Biochemist: What surface does this antibody Fv cover on its target, a periplasmic heavy metal sensor from Pseudomonadota?

Target: MKTATRLLRSLAPVCVFALVSMSASAQHAHGTSPYAHGQSAEIPSLTAEEVRELREGDGMGLARAAELNRFPGPRHLLELKAELGLAGRQLRRIEAIYEKMKAQAVAKGETILAAERHLAGLFASGGPTAAKVTQVTGHLGAMQGELRAIHLLAHIEAARELTPEQVESYHRLRGYSH

Starting Fv: VH: DVQLQESGPGLVKPSQSLSLTCSVTGYSYTRGYLWNWIRQFPGNKLEWMGYIESDGYTRYNPSLKNRVSITRDTSKNQFFLKLNSVTAEDTARYYCTRSGLSSDYWGQGTLVTVSA VL: DIVMTQSQKFMSTSVGDRVSITCKASQNVVLLLAWYQQKPGQSPKLLIYSEDDRATGVPDRFTGSGSGTDFTLTINNMKSEDLADYFCQQDARGLLTFGAGTKLELK

Modelled complex:
Amino acid sequence: MKTATRLLRSLAPVCVFALVSMSASAQHAHGTSPYAHGQSAEIPSLTAEEVRELREGDGMGLARAAELNRFPGPRHLLELKAELGLAGRQLRRIEAIYEKMKAQAVAKGETILAAERHLAGLFASGGPTAAKVTQVTGHLGAMQGELRAIHLLAHIEAARELTPEQVESYHRLRGYSH
Amino acid sequence: DVQLQESGPGLVKPSQSLSLTCSVTGYSYTRGYLWNWIRQFPGNKLEWMGYIESDGYTRYNPSLKNRVSITRDTSKNQFFLKLNSVTAEDTARYYCTRSGLSSDYWGQGTLVTVSA
Amino acid sequence: DIVMTQSQKFMSTSVGDRVSITCKASQNVVLLLAWYQQKPGQSPKLLIYSEDDRATGVPDRFTGSGSGTDFTLTINNMKSEDLADYFCQQDARGLLTFGAGTKLELK
Repeated sequence: MKTATRLLRSLAPVCVFALVSMSASAQHAHGTSPYAHGQSAEIPSLTAEEVRELREGDGMGLARAAELNRFPGPRHLLELKAELGLAGRQLRRIEAIYEKMKAQAVAKGETILAAERHLAGLFASGGPTAAKVTQVTGHLGAMQGELRAIHLLAHIEAARELTPEQVESYHRLRGYSH
Repeated sequence: DVQLQESGPGLVKPSQSLSLTCSVTGYSYTRGYLWNWIRQFPGNKLEWMGYIESDGYTRYNPSLKNRVSITRDTSKNQFFLKLNSVTAEDTARYYCTRSGLSSDYWGQGTLVTVSA
Repeated sequence: DIVMTQSQKFMSTSVGDRVSITCKASQNVVLLLAWYQQKPGQSPKLLIYSEDDRATGVPDRFTGSGSGTDFTLTINNMKSEDLADYFCQQDARGLLTFGAGTKLELK
């Protein structure tokens, strides 16, 4: 029987403080919209964080299906390059995959933002037709699917550059099961 | 009622920087507007140079090869153009604009001549 | 980047005519296509947005049509105040580009 004596230095003061903050927010406003603070946003249909993520080409969880199933993405591979032993041609190929994915994601993110501004503008200009709203939202849906594909395909390309041992090491380093 | 007015030097020497100010009056806060600089060359060709959003996010025409920067002073209702390393090819009428979907506002434009 | 081509630099017309000005995009432009009018000595003025929607105060004799890569501005019953330069503009990818313009002149 191995004694795992763990010294617990509690972070309870931080957790208690966070809970108090959430309780205060929850008490405020049955009549106040959760969107009221978003009225200053450039694109009111998106949160400021969503706008930032689209502008920066962040993953936004879009490739989770690949990430959790042993298809690691290039960004986190590069963050762990020393631990994984990525070097030489392998490292350069993964860097190229990341740079390509980033450029494509940023470009697609900008088209999504333009279409979201368009949608907001249609309503701000006095009420669009159903046909126009359907066209804009269909276009947005297609672009969101394309953005997801950009990230998923980068995961496929990056995983192809790894040995099975490197994939297993990545999985451990990220804290995934198995 | 929104009005925009460009100001700055009308003559700039080659290799120097061009700096312009757009002063905005009648400002009302609304989402989705882009604050642009657009220039019109002799021969009437229009070129978008870039925009700034109210949160300070900027986007630039890649053809300007990072020579352009756009900044804003929200306390003065102004935004600014800086174009570095100018040549005679930068001689144009420079407009500041506020673009929305169904409406836009343009300044009168200011002529900038790049000459020795 | 998306290049906008207006093949007709000049068009001669008469009051009362139906005039069609064309614009071709080098790639698909989805919805974010606009038309601008510029009269001599004036700043450009937004005429059509979202391919076929008229901006505030624009007479119904101006209509936009087309999609994808081929777009048309039509002026029905042309009036003397419609003599101007006309530009198409796209913003579908967050990088704005303009056509070179088409100037309407009286015959």

Structural biologist: A largely helical face with many charged side chains, plus a neighbouring loop. All structures and binding effects here are computed predictions, not laboratory measurements. Numbering is sequential along each chain; binder residues carry VH or VL, and the rest are the target's.

Biochemist: What happens with VH Y33N and VL D53V?

Structural biologist: VH Y33 grazes E42, while VL D53 forms a salt bridge with K132. The variant is predicted to bind worse. Valine cannot pair with lysine, and VH L101 loses its packing on H118, G121 and L122; both may contribute. The start remains the current lead.

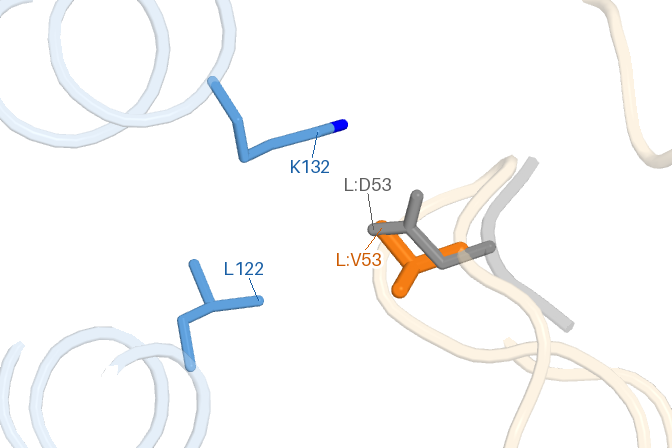
VL D53V near L122 and K132, with the old side chain gray, the new orange and target residues blue. In every panel, a dashed line is a polar contact in that particular model; the description keeps to bonds found in a majority of the models.

Biochemist: And VL D52E with VL R93F?

Structural biologist: The aspartate also pairs with K132, and the arginine rests against T111. Computed binding goes down. Phenylalanine still meets T111, but K132 loses that salt bridge and a hydrogen bond from VL S50, suggesting the longer glutamate fits poorly.

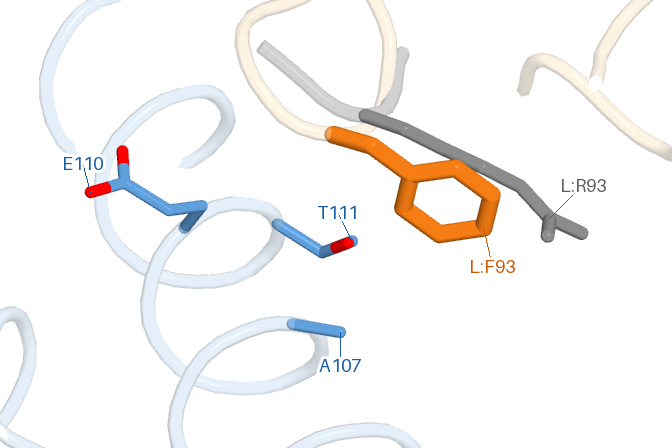
VL R93F beside A107, E110 and T111.

Biochemist: What about VH E53Q and VH Y57E?

Structural biologist: VH E53 bridges R55 and R117; VH Y57 lies against R55 and hydrogen-bonds to E110. There is a large predicted loss. Glutamine hydrogen-bonds to R117, but both salt bridges go, and the new glutamate only brushes R55. Nearby E110 may repel it.

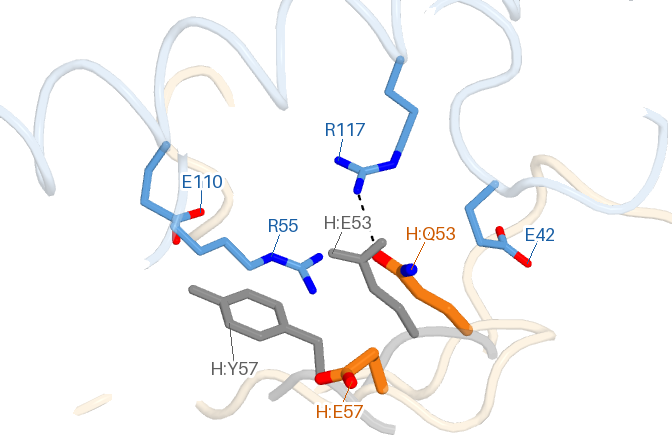
VH E53Q and VH Y57E among E42, R55, E110 and R117.

Biochemist: VH R31G with VL L31V?

Structural biologist: The arginine contacts Q39, A41 and P44; the leucine contacts H118, K132, Q135 and V136. This variant ranks higher and becomes the current lead. Glycine only skims the target loop and valine keeps just Q135, so the contacts do not explain the gain.

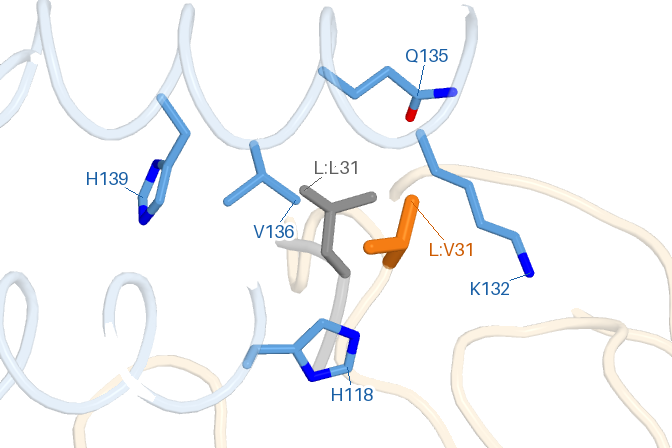
VL L31V with H118, K132, Q135, V136 and H139.

Biochemist: How do VH S54L and VH R59G fare?

Structural biologist: The serine hydrogen-bonds to E42, and the arginine forms a salt bridge with E110. Computed binding drops sharply. Leucine retains a backbone bond to E42, but glycine has no lasting contact, making the missing E110 pairing a likely cause.

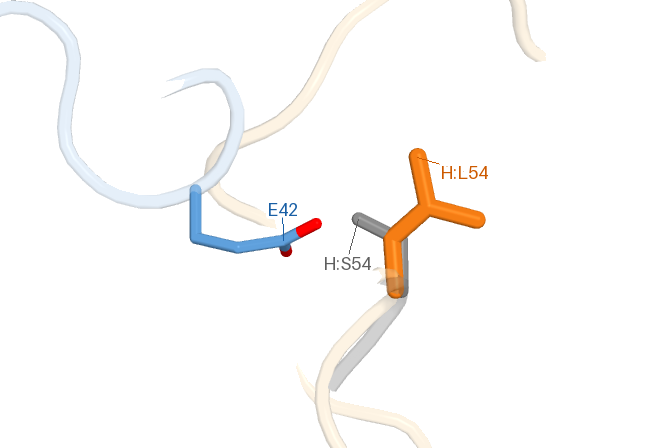
VH S54L beside E42.

Biochemist: And VH L34F plus VL D91G?

Structural biologist: The leucine sits against R117; the aspartate hardly reaches A114. The pair is predicted to impair binding. Both contacts persist, but VH S54 and VH D55 lose their hydrogen bonds to E42, perhaps because the bulkier ring nudges that region.

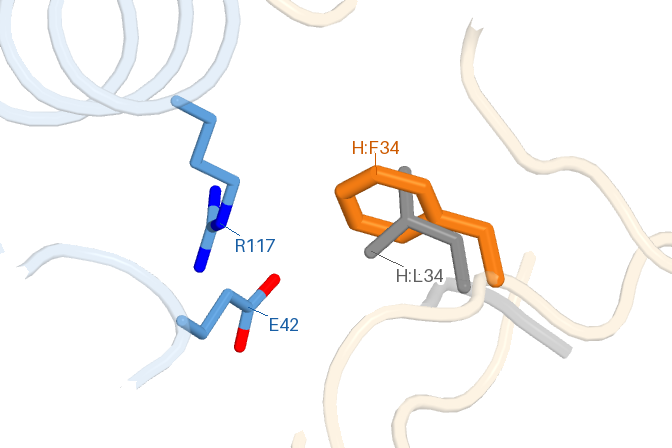
VH L34F near E42 and R117.

Biochemist: What of VH E53D with VL D52Y?

Structural biologist: The original acids make salt bridges, the first with R55 and R117, the second with K132. The variant ranks far lower. It cannot be placed reliably on the target, so disrupted charge pairing is only a guess.

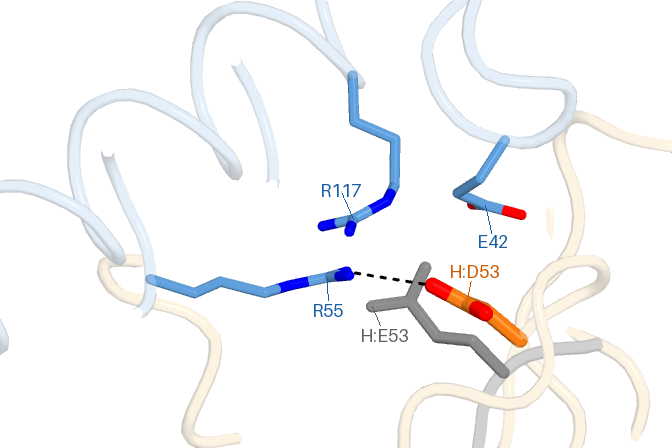
VH E53D with E42, R55 and R117.

Biochemist: VL D91I and VL A92W, in CDR-L3?

Structural biologist: Both old residues lightly touch A114, the alanine also T111. Predicted binding is much worse. Tryptophan finds no stable partner, while VH L34 leaves R117 and VL V30 leaves Q135 and H139. The added bulk may disturb the fit.

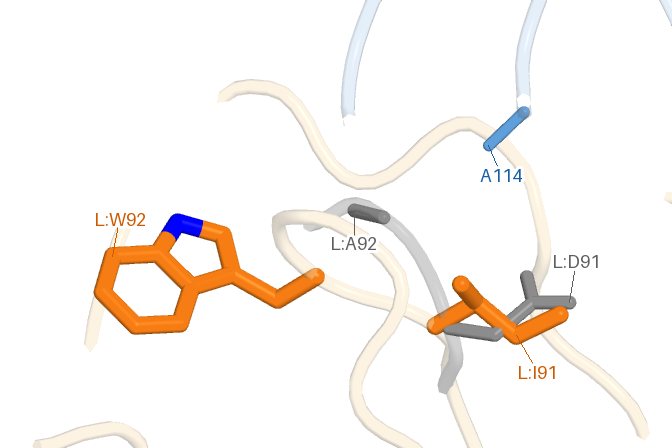
VL A92W and VL D91I near A114, with the old binder overlaid on the new pose.

Biochemist: What do VH Y57K and VH S102K do?

Structural biologist: The tyrosine spans R55 and E110, and the serine grazes S125. Computed binding falls steeply. VH K102 settles against S125, but VH K57 loses E110 and scarcely meets R55. With either charge faring poorly there, the ring's packing probably matters.

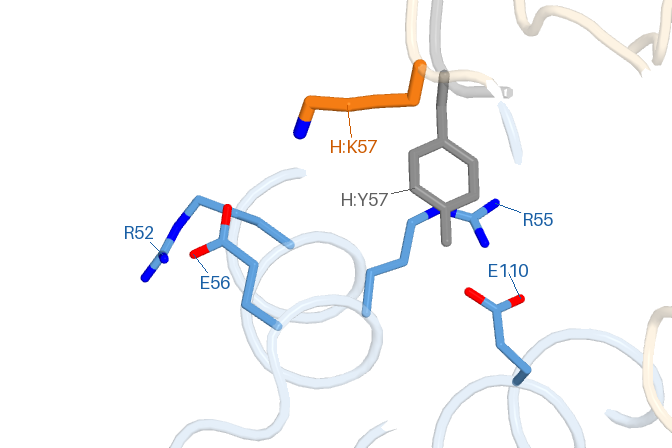
VH Y57K among R52, R55, E56 and E110.

Biochemist: And VH G32A with VL Y49V?

Structural biologist: The glycine brushes A41 and E42; the framework tyrosine brushes S125. The predicted loss is large. No dependable pose emerges to explain it, though the glycine may permit a loop shape that alanine resists.

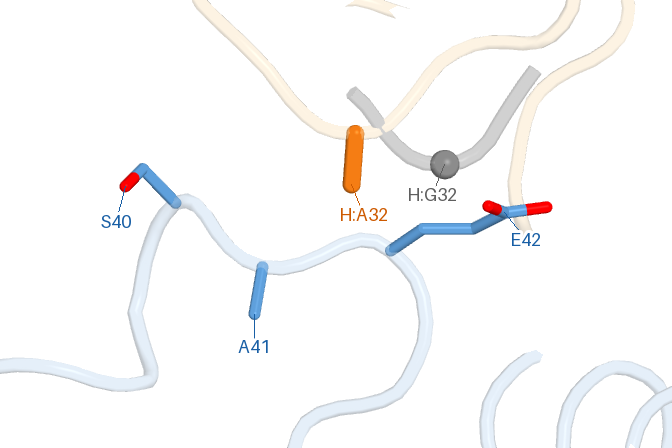
VH G32A beside S40, A41 and E42.

Biochemist: What if VH R59G accompanies VL D52E?

Structural biologist: The arginine pairs with E110 and the aspartate with K132. This combination ranks much lower. Its pose is uncertain, but each substitution removes a salt bridge in an earlier variant and plausibly does so again.

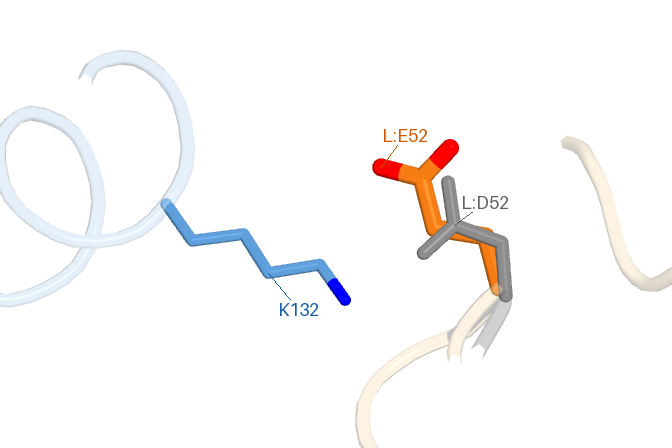
VL D52E near K132, with the variant overlaid on the earlier design's pose.

Biochemist: How about VH S54G and VL L32M?

Structural biologist: The serine bonds to E42 through side chain and backbone; the leucine lies on A114 and H118. Computed binding goes up, and both substitutions join the current lead. Glycine keeps the backbone bond, and methionine meets A115 and H118. Its flexible chain may suit the helix, although either change could be responsible.

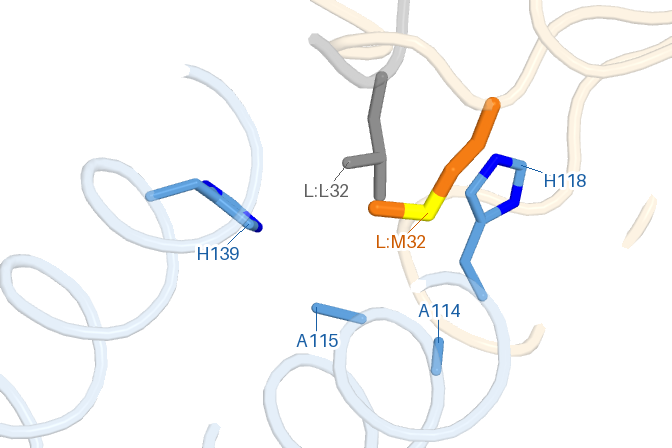
VL L32M with A114, A115, H118 and H139.

Biochemist: And VH E53Q with VL A92V?

Structural biologist: The glutamate bridges R55 and R117 but sits near the like-charged E42; the alanine skims T111 and A114. The variant is predicted to bind better and becomes the current lead. The pose shifts: glutamine hydrogen-bonds to E42 and R55, VH S102 bonds to S125, and valine makes only light contact. Relieved repulsion may help, though neither substitution is isolated. This also suggests VH Y57E drives the earlier loss involving VH E53Q.

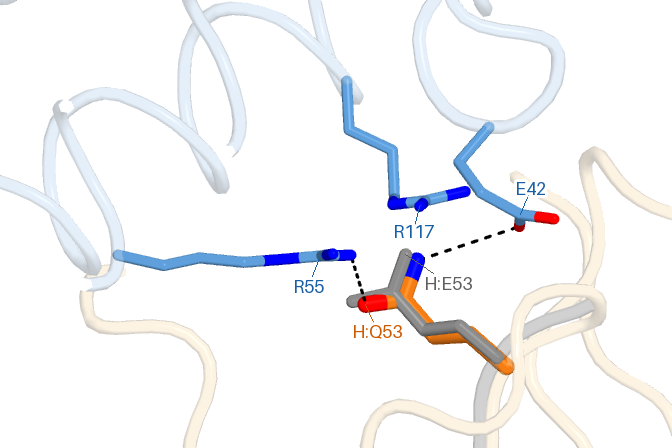
VH E53Q among E42, R55 and R117.

Biochemist: VH G54D plus VL S50E?

Structural biologist: The glycine's backbone bonds to E42, and the serine bonds to H118 and K132. The result ranks lower. Glutamate preserves the serine's bonds, but aspartate loses the E42 bond and puts a negative charge beside that acid, the likelier problem.

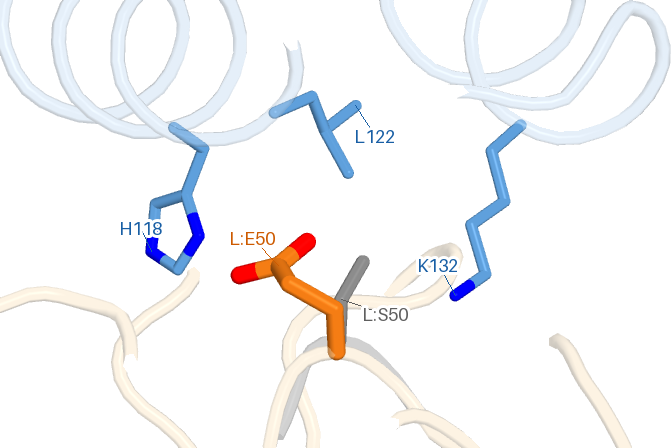
VL S50E near H118, L122 and K132.

Biochemist: What follows from VH Y57Q and VL Y49N?

Structural biologist: The VH tyrosine engages R55 and E110; the VL tyrosine grazes L122 and S125. They are replaced at a large predicted loss. Glutamine barely reaches R55, asparagine holds no contact, and VH G54 loses its E42 bond. Again, the missing ring at VH 57 may be costly.

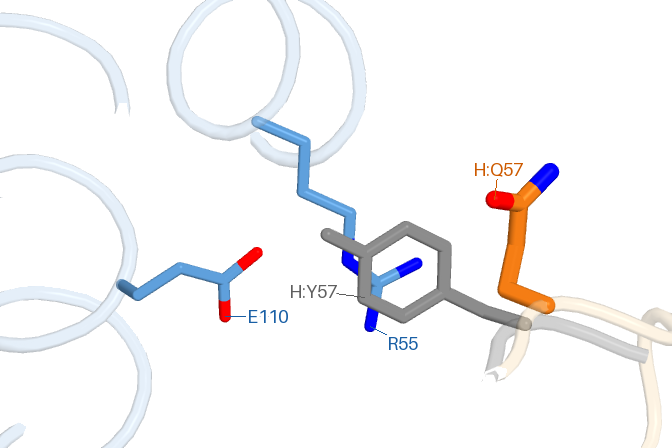
VH Y57Q beside R55 and E110.

Biochemist: And VH L34P with VH Y57S?

Structural biologist: The leucine rests on R117, the tyrosine on R55 and E110. Computed binding goes down. Serine hydrogen-bonds to R55 but misses E110, and proline only skims E42 and R117, so reduced packing probably contributes.

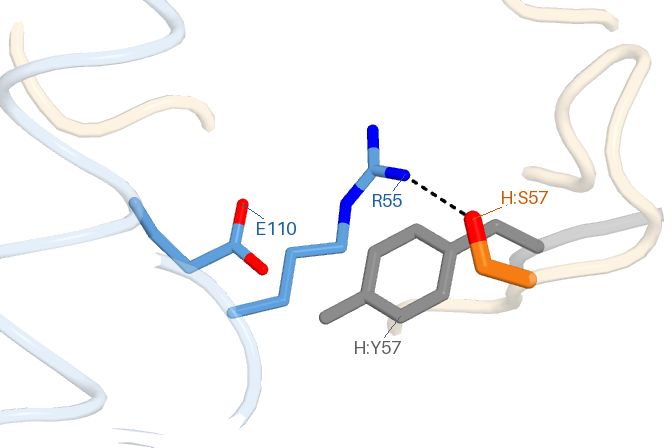
VH Y57S with R55 and E110.

Biochemist: What about VL V31Q and VL D53S?

Structural biologist: The valine contacts K132 and Q135, and the aspartate pairs with K132. The variant is predicted to bind far worse. The pose moves, bringing glutamine against R117 and serine near A114, perhaps because the hold on K132 weakens.

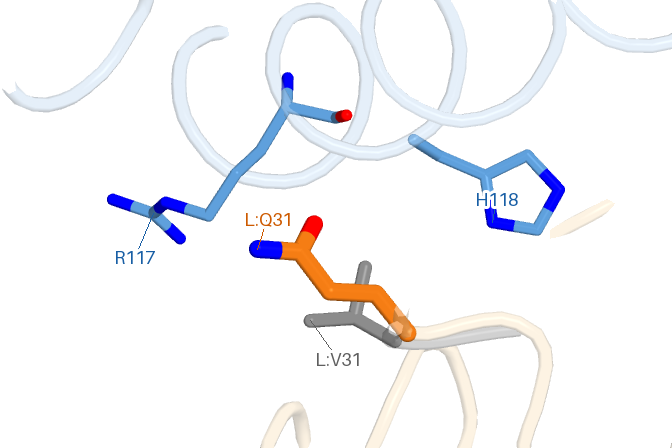
VL V31Q near R117 and H118, with the old binder overlaid on the new pose.

Biochemist: Which design ranks highest overall?

Structural biologist: The current lead, carrying VH R31G, VH E53Q, VH S54G, VL L31V, VL L32M and VL A92V. It is predicted to bind far better than the start, with a confidently modelled interface.

Final Fv: VH: DVQLQESGPGLVKPSQSLSLTCSVTGYSYTGGYLWNWIRQFPGNKLEWMGYIQGDGYTRYNPSLKNRVSITRDTSKNQFFLKLNSVTAEDTARYYCTRSGLSSDYWGQGTLVTVSA VL: DIVMTQSQKFMSTSVGDRVSITCKASQNVVVMLAWYQQKPGQSPKLLIYSEDDRATGVPDRFTGSGSGTDFTLTINNMKSEDLADYFCQQDVRGLLTFGAGTKLELK

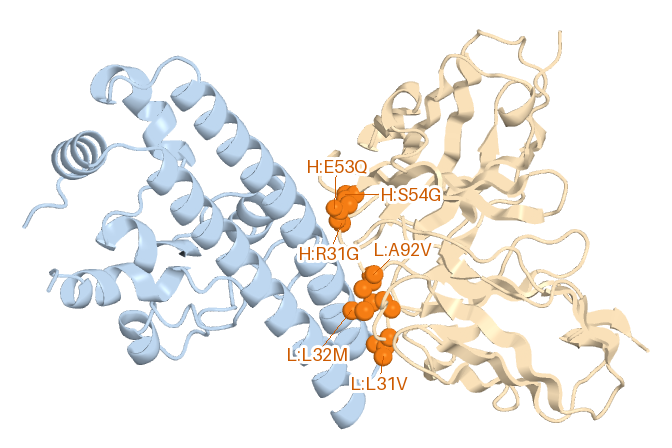
The final complex, with the target pale blue, the binder pale orange and substituted side chains as orange spheres.

Biochemist: So what does this target want from a binder?

Structural biologist: The predictions favor matched charges: arginine at VH 59 for E110, aspartate at VH 55 for R55, and aspartates at VL 52 and VL 53 for K132. They favor tyrosine at VH 57 across R55 and E110, with aliphatic packing from VH L34, VH L101, VL V31 and VL M32. Near E42, they favor neutral glutamine at VH 53 and glycines at VH 32 and VH 54, which bond through their backbones.

Because substitutions come in pairs, individual preferences remain inferences. The predictions argue against removing the VH 57 ring, breaking the E110 or K132 salt bridges, adding an acid beside E42, or placing large hydrophobic side chains at VL 91 and VL 92 together.